Researcher: A phenylalanine on a helix of the target, an acyl-CoA thioesterase, sits between the binder's strand and helix. What suits the surface around it?

Target sequence: MTTTFITRRRVEFCETDLAGIVHFANFYRYMEQAEHEWFRSLGLKIHGTLPDGTVFGWPRVAASCSFRSPARYDDEIEVRVTVLRLTPRSLTTSYDFLLDKTVLATGEMKTAYCLIPIGGHLRSTDIPNEYAERLGEGTVQ

Starting minibinder: GDFDYDFKIVLFPDDGEIDFKSAKRNLLKSAREIARKNGISLEEVLRIIEVIFSFWASFMKNS

Backbone model:
């Protein structure tokens, strides 16, 4: 598996506790931000409306994170996104959070392509070909 | 090192209808057990659950 996308973020004060350590919950926000940046780099929307008025999105269906070392105010964290698996209906990605040579945390998120039809219920469905092709580029080697 | 915590959440299957309100409710009911099992404070587990489900709430309301 090779890194599909790399981004960076600087820890802001509002993301930390009184000891200056990033709240664990913010790592899930960082994963979301990295995913959105990655989709934008591929020219893909995370959320939108289809021509028939149906809303689509990529909500989370599973998430995990292992926290190994604290992140602190003003750290510049490198976030490495790797595609672990792309099925017909879901995307599983991993997120390595690094400060210099130290892995601070490793996260995993599974998202699914979901629809909300007008007057209908939210459900998952097959990933459109455009998405599958572009998201799969990082796994083709 | 000295800072080893794991947190894993499985919300629902990626096929068919999705009931995010039931999924969130079930996780909140289990939050103390999740905290104990993962070695993370209850407060932090509750924050993680809110972050995970904040997108769902916005997604559902904009439909």
């Amino acid at each position: 598996m090779t890194t599909t996308f790399i981004t960076r973020r600087r820890v802001e004060f509002c993301e930390t506790d009184l000891a200056g350590i990033v709240h664990f919950a913010n790592f899930y926000r960082y994963m979301e931000q990295a995913e959105h940046e990655w989709f934008r780099s591929l020219g893909l929307k995370i959320h939108g409306t289809l021509p028939d008025g149906t809303v689509f999105g990529w909500p989370r269906v599973a998430a995990s994170c292992s926290f190994r070392s604290p992140a602190r105010y003003d750290d510049e964290i490198e976030v490495r996104v790797t595609v672990l698996r792309l099925t017909p209906r879901s995307l599983t990605t991993s997120y390595d959070f690094l400060l210099d040579k130290t892995v601070l945390a490793t996260g995993e998120m599974k998202t699914a392509y979901c629809l909300i039809p007008i007057g209908g219920h939210l459900r998952s469905t097959d990933i459109p070909n455009e998405y599958a092709e572009r998201l799969g580029e990082g796994t083709v080697q | 090192g000295d800072f080893d915590y794991d947190f894993k959440i499985v919300l629902f299957p990626d096929d068919g209808e999705i009931d995010f309100k039931s999924a969130k409710r079930n996780l909140l009911k289990s939050a103390r057990e999740i905290a104990r099992k993962n070695g993370i404070s209850l407060e932090e587990v509750l924050r993680i659950i809110e972050v995970i489900f904040s997108f769902w709430a916005s997604f559902m309301k904009n439909s």

Modeller: That is target Phe24. Every structure and binding effect here is computed, and however believable, none is measured. Replacements are always in the binder, and the residues they touch are the target's.

Researcher: The first candidate changes phenylalanine 3 to tyrosine and phenylalanine 55 to glutamate. Phe3 rests on Phe24 and Phe67 through Pro70, Phe55 on Pro59.

Modeller: Predicted binding is improved, making this the working design. Tyr3 keeps those contacts, while Glu55 forms a salt bridge with Arg60. That pairing may outweigh repulsion from nearby target Glu32 and Glu35.

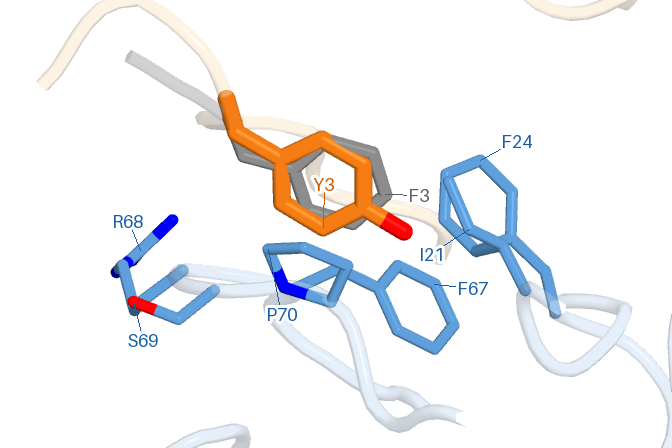
Phenylalanine 3 to tyrosine near Phe24 and Phe67, with the old side chain gray, the new orange and target residues blue. Dashes in these pictures mark polar contacts in a single prediction; the text counts only contacts that most of the models share.

Researcher: What about lysine 8 to tyrosine, leucine 11 to tyrosine and isoleucine 48 to valine? They touch, respectively, Ser64, Val61 and the Phe24, Ala25, Tyr28 patch.

Modeller: The candidate scores below the working design. Tyr8 adds a hydrogen bond to Ser66 and Val48 keeps its partners, but Tyr11 loses the backbone bond to Val61, possibly loosening the strand pairing.

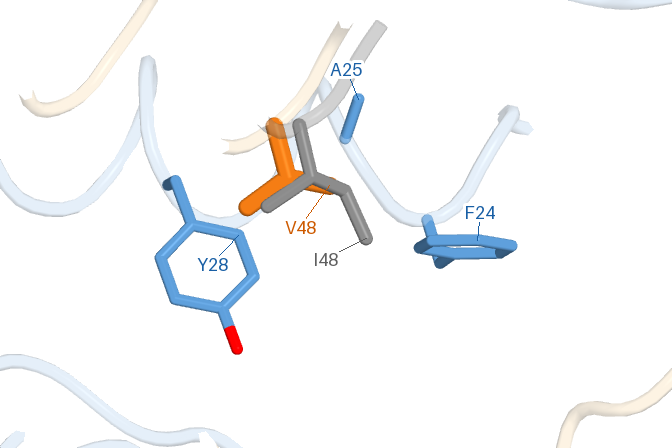
Isoleucine 48 to valine beside Phe24, Ala25 and Tyr28.

Researcher: Take aspartate 4 to tyrosine, aspartate 6 to tyrosine, leucine 11 to phenylalanine and glycine 16 to glutamate. Both aspartates pair with Arg68, Leu11 bonds to Val61, and Gly16 to Ser124.

Modeller: The predicted effect is negative. Tyr4 grazes Ser66, Tyr6 lies on Ser64, and Phe11 and Glu16 have no lasting partners. Losing salt bridges and backbone bonds together probably explains it.

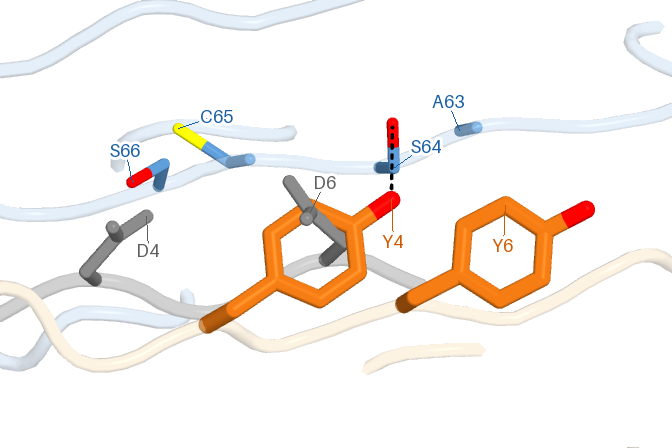
Aspartates 4 and 6 to tyrosine near Ser64 and Ser66, with the old binder overlaid on the new pose.

Researcher: And tyrosine 5 to tryptophan, aspartate 15 to tyrosine and phenylalanine 59 to tyrosine? Tyr5 covers Phe24 and Phe67, Asp15 brushes Arg89 and Ser124, and Phe59 nestles among Val55, Phe56, Ile116, Leu122 and their neighbours.

Modeller: This is predicted to weaken binding. Positions 5 and 15 keep their contacts. Tyr59 bonds to the Trp58 backbone but leaves those hydrophobic partners, suggesting that a hydroxyl suits the pocket poorly.

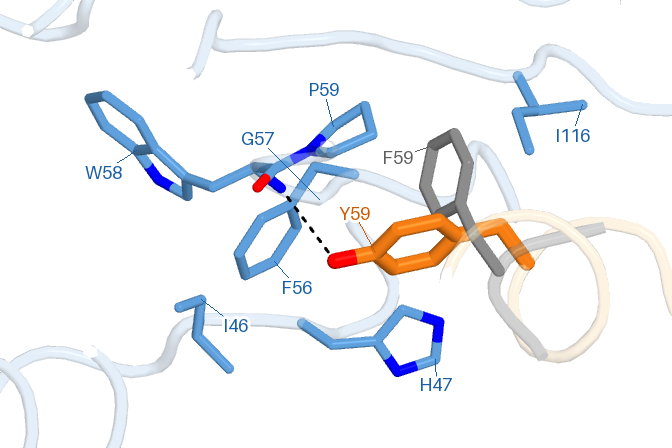
Phenylalanine 59 to tyrosine near His47, Trp58 and Ile116.

Researcher: Suppose we change glutamate 44 to threonine and glutamate 55 to methionine. Glu44 hydrogen-bonds to His23 and the backbone of Phe24 and Ala25, while Glu55 pairs with Arg60.

Modeller: Predicted binding is reduced. Thr44 touches His23 and Phe24 without bonding, and Met55 rests on Glu32. Relieving charge repulsion apparently cannot repay the lost polar contacts.

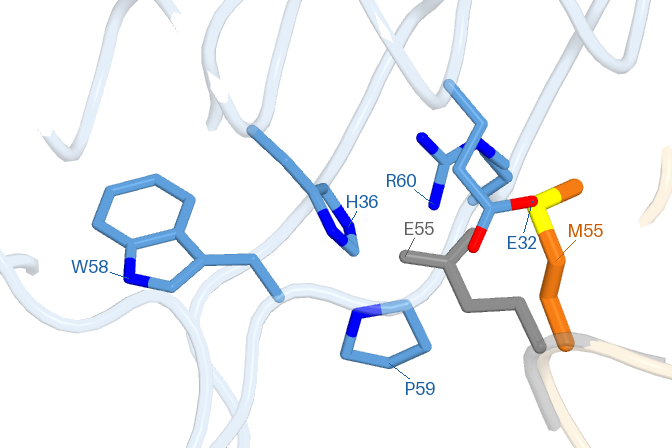
Glutamate 55 to methionine near Glu32 and Arg60.

Researcher: How about isoleucine 40 to valine, tryptophan 56 to phenylalanine and phenylalanine 59 to leucine? Ile40 touches Phe24, Trp56 meets Pro59, Arg60 and Leu122, and Phe59 fills its pocket.

Modeller: It scores below the working design. Val40 only skims Phe24. Phe56 retains Leu122 but lacks the ring nitrogen that bonded to the Arg60 backbone, and Leu59 reaches just His47 and Ile116. The smaller residues probably underfill this region.

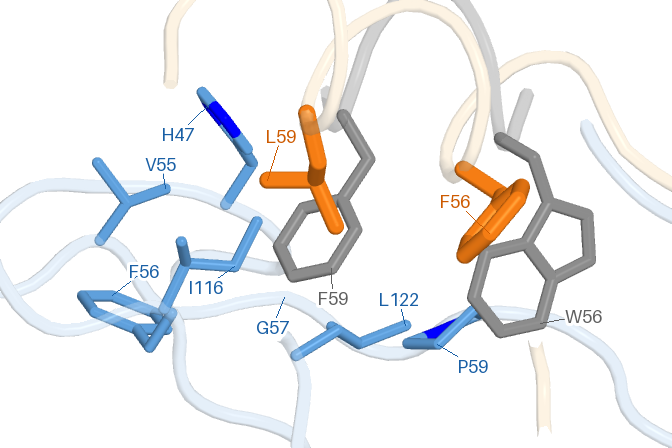
Phenylalanine 59 to leucine and tryptophan 56 to phenylalanine near Pro59, Ile116 and Leu122.

Researcher: Consider aspartate 4 to glutamate, tyrosine 5 to lysine, isoleucine 18 to tyrosine and serine 58 to tryptophan. Asp4 pairs with Arg68, Tyr5 covers Phe24 and Phe67, Ile18 touches Leu122, and Ser58 has no regular partner.

Modeller: The predicted effect is positive, and this becomes the working design. Tyr18 spreads across Val61, Ala112, Cys114, Leu122 and Ser124, and Trp58 reaches His47. Glu4 touches Arg68 without a salt bridge, while Lys5 keeps the backbone bond to Phe67. The added aromatic packing is a plausible cause, though no replacement is isolated.

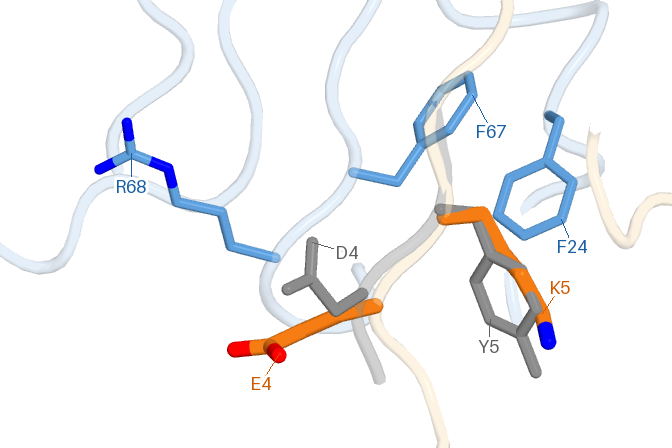
Tyrosine 5 to lysine and aspartate 4 to glutamate beside Phe24, Phe67 and Arg68.

Researcher: What follows from phenylalanine 7 to methionine, isoleucine 52 to valine and tryptophan 56 to phenylalanine? Phe7 lies on Tyr28, Ile52 meets Ala63 and Arg60, and Trp56 now only grazes Leu122.

Modeller: Predicted binding is reduced. Met7 shifts to Phe24 and Phe67, Val52 adds Tyr28, and Phe56 lies against Pro59 and Leu122. These contacts offer no clear explanation.

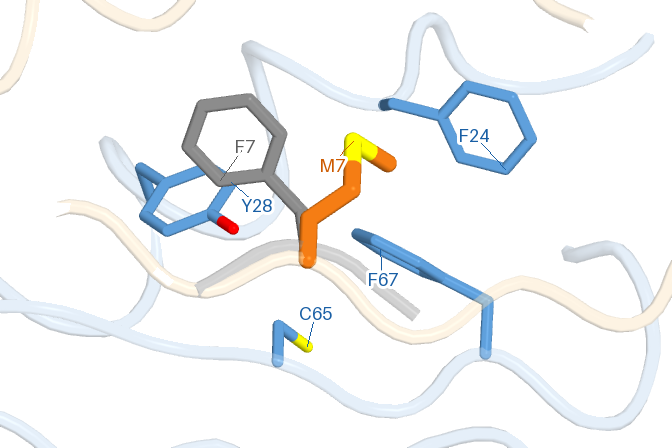
Phenylalanine 7 to methionine among Phe24, Tyr28 and Phe67.

Researcher: And isoleucine 52 to valine and tryptophan 56 to phenylalanine, combined instead with glutamate 33 to lysine? Glu33 has no stable target contact.

Modeller: That scores far below the working design. Lys33 finds no partner, Val52 meets Arg60 and Ala63, and Phe56 again meets Pro59 and Leu122. Elsewhere, binder Phe12 loses its backbone bond to Val61. The shared replacements may disturb the helix's seating, but the size of the drop is unexplained.

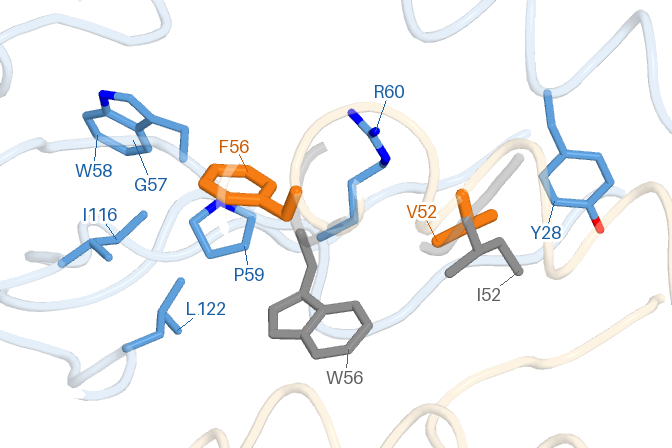
Isoleucine 52 to valine and tryptophan 56 to phenylalanine near Pro59, Arg60 and Leu122.

Researcher: Take lysine 8 to arginine, lysine 21 to alanine and methionine 60 to valine. Lys8 touches Ser64, Lys21 nothing consistently, and Met60 both Ile116 and Leu122.

Modeller: The combination is predicted to weaken binding. Arg8 stays on Ser64 and Ala21 remains uninvolved, but Val60 loses its hydrophobic partners, probably because it is too short.

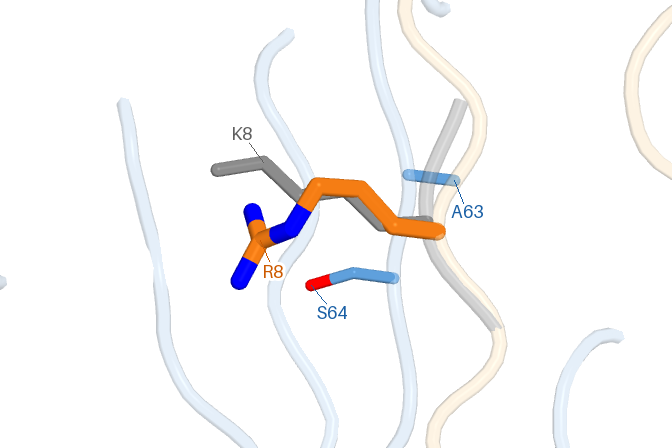
Lysine 8 to arginine beside Ala63 and Ser64.

Researcher: What about leucine 11 to serine, arginine 47 to serine and phenylalanine 59 to aspartate? Leu11 holds Val61, Arg47 bonds to His23, and Phe59 occupies its pocket.

Modeller: The predicted effect is strongly negative. No reliable binding arrangement emerges, so new contacts cannot be assigned. Burying a charge among hydrophobic residues is costly, making Asp59 a reasonable suspect.

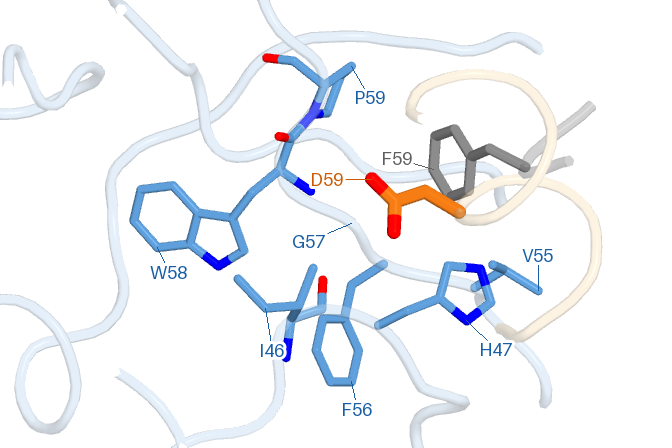
Phenylalanine 59 to aspartate near Val55, Phe56 and Pro59, with the variant overlaid on the earlier pose.

Researcher: Consider proline 13 to glutamine, tyrosine 18 to glycine and arginine 47 to histidine. Pro13 has no steady partner, Tyr18 covers the patch around Cys114, and Arg47 bonds to His23.

Modeller: Predicted binding is greatly reduced. His47 of the binder finds Ala25 and Arg29, but neither Gln13 nor Gly18 holds the target. Uncovering that patch and making the loop more flexible could both contribute.

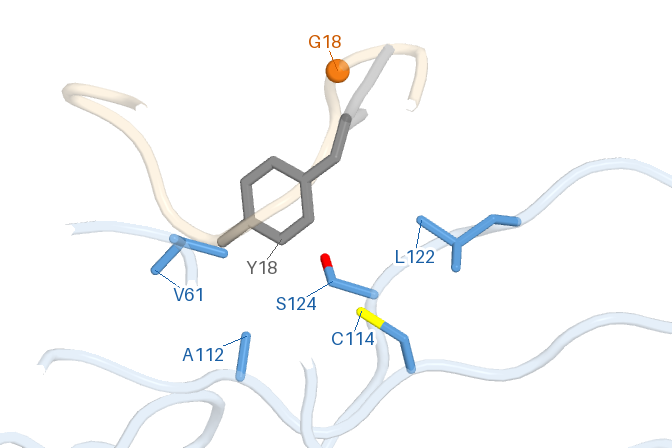
Tyrosine 18 to glycine near Val61, Cys114 and Leu122.

Researcher: And tyrosine 18 to methionine, arginine 47 to alanine and serine 54 to aspartate? Tyr18 and Arg47 start with those same contacts, and Ser54 brushes Glu32 and Arg60.

Modeller: Predicted binding is essentially unchanged, so the working design stays. Met18 retains Cys114, Ala47 skims Ala25, and Asp54 has no lasting contact. A long hydrophobic side chain may suffice at 18, and the His23 bond looks dispensable.

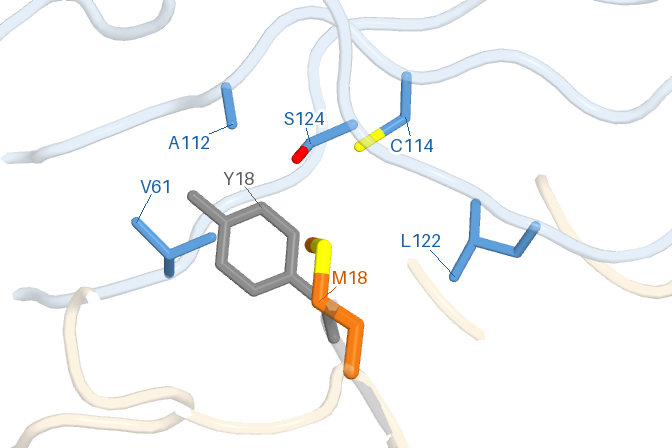
Tyrosine 18 to methionine near Ala112, Cys114 and Leu122.

Researcher: Suppose we change lysine 5 to aspartate, aspartate 6 to glutamine, phenylalanine 59 to methionine and methionine 60 to leucine. Lys5 touches Phe24, Asp6 bonds to Ser66, and Phe59 and Met60 share Ile116 and Leu122.

Modeller: It scores below the working design. Asp5 leaves Phe24, Gln6 loses the Ser66 bond, and Leu60 hardly reaches Ile116. Met59 keeps much of the pocket but not His47 or Val55. Small losses probably accumulate.

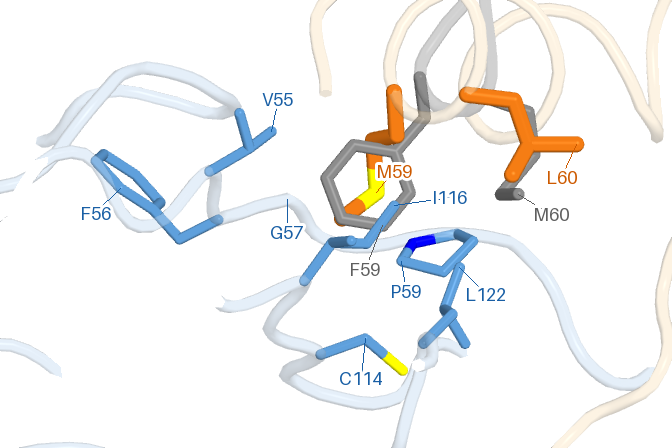
Phenylalanine 59 to methionine and methionine 60 to leucine near Phe56, Ile116 and Leu122.

Researcher: How about aspartate 15 to glutamate, tyrosine 18 to alanine and phenylalanine 59 to tryptophan? Asp15 touches Arg89, Tyr18 its broad patch, and Phe59 its pocket.

Modeller: This is predicted to weaken binding sharply. Glu15 gains a bond to Ser90 and a salt bridge with Lys110, but Ala18 scarcely meets Leu122, and Trp59 loses it. As with glycine, a tiny residue at 18 may leave too much uncovered.

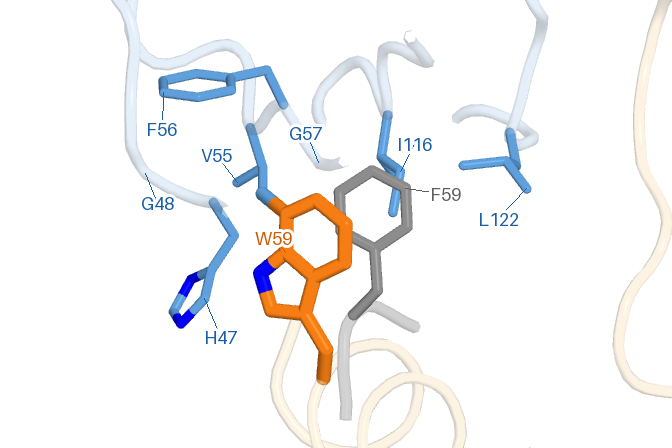
Phenylalanine 59 to tryptophan near His47, Phe56 and Leu122.

Researcher: Take phenylalanine 7 to methionine, isoleucine 40 to valine and isoleucine 49 to valine. Phe7 lies on Tyr28, Ile40 on Phe24, and Ile49 has no regular target contact.

Modeller: Predicted binding is improved, and these replacements are kept. Met7 packs against Phe24 and Phe67, and its backbone bonds to Tyr28 as well as Cys65. Val40 keeps Phe24, while Val49 stays off the target. Methionine's flexibility may help, but Met7 and Val40 both appeared in poorer candidates, so context seems to matter.

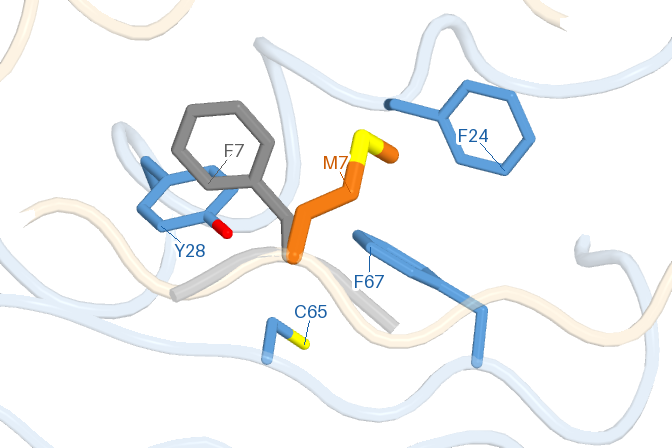
Phenylalanine 7 to methionine beside Phe24, Tyr28, Cys65 and Phe67.

Researcher: Which design is best overall?

Modeller: That last candidate, which scores far above the start and has a confidently predicted interface. It carries Tyr3, Glu4, Lys5, Met7, Tyr18, Val40, Val49, Glu55 and Trp58.

Final sequence: GDYEKDMKIVLFPDDGEYDFKSAKRNLLKSAREIARKNGVSLEEVLRIVEVIFSEWAWFMKNS

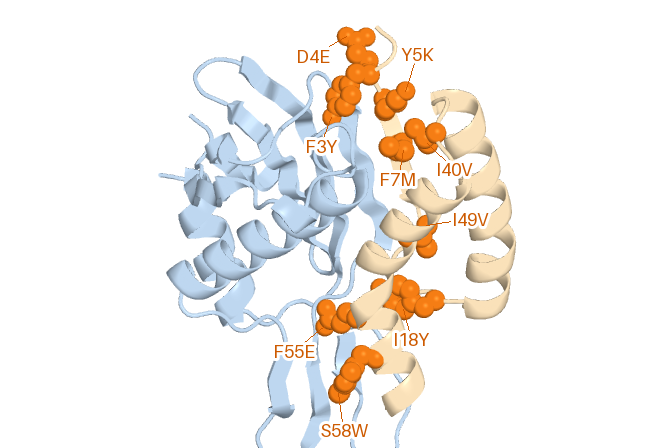
The final complex, with the target pale blue, the binder pale orange and side chains differing from the start as orange spheres.

Researcher: So what does this target want?

Modeller: The predictions favor a binder strand whose backbone pairs with target Val61, Ala63, Cys65 and Phe67, with leucine retained at binder position 11. Around target Phe24 and Tyr28, they favor an aromatic ring at 3 and hydrophobic side chains at 7, 40, 48 and 52.

Toward target Pro59, Ile116 and Leu122, the preferred binder residues are Trp56, Phe59 and Met60, with tyrosine or methionine at 18 against target Cys114. Glutamate suits 55, where it finally bonds to the target's Trp58 backbone, and tryptophan at 58 covers target His47.

Candidates fare worse when they put a tiny residue at 18, shrink 56, replace Phe59 or give up backbone pairing. Because replacements come in groups, these remain inferred preferences.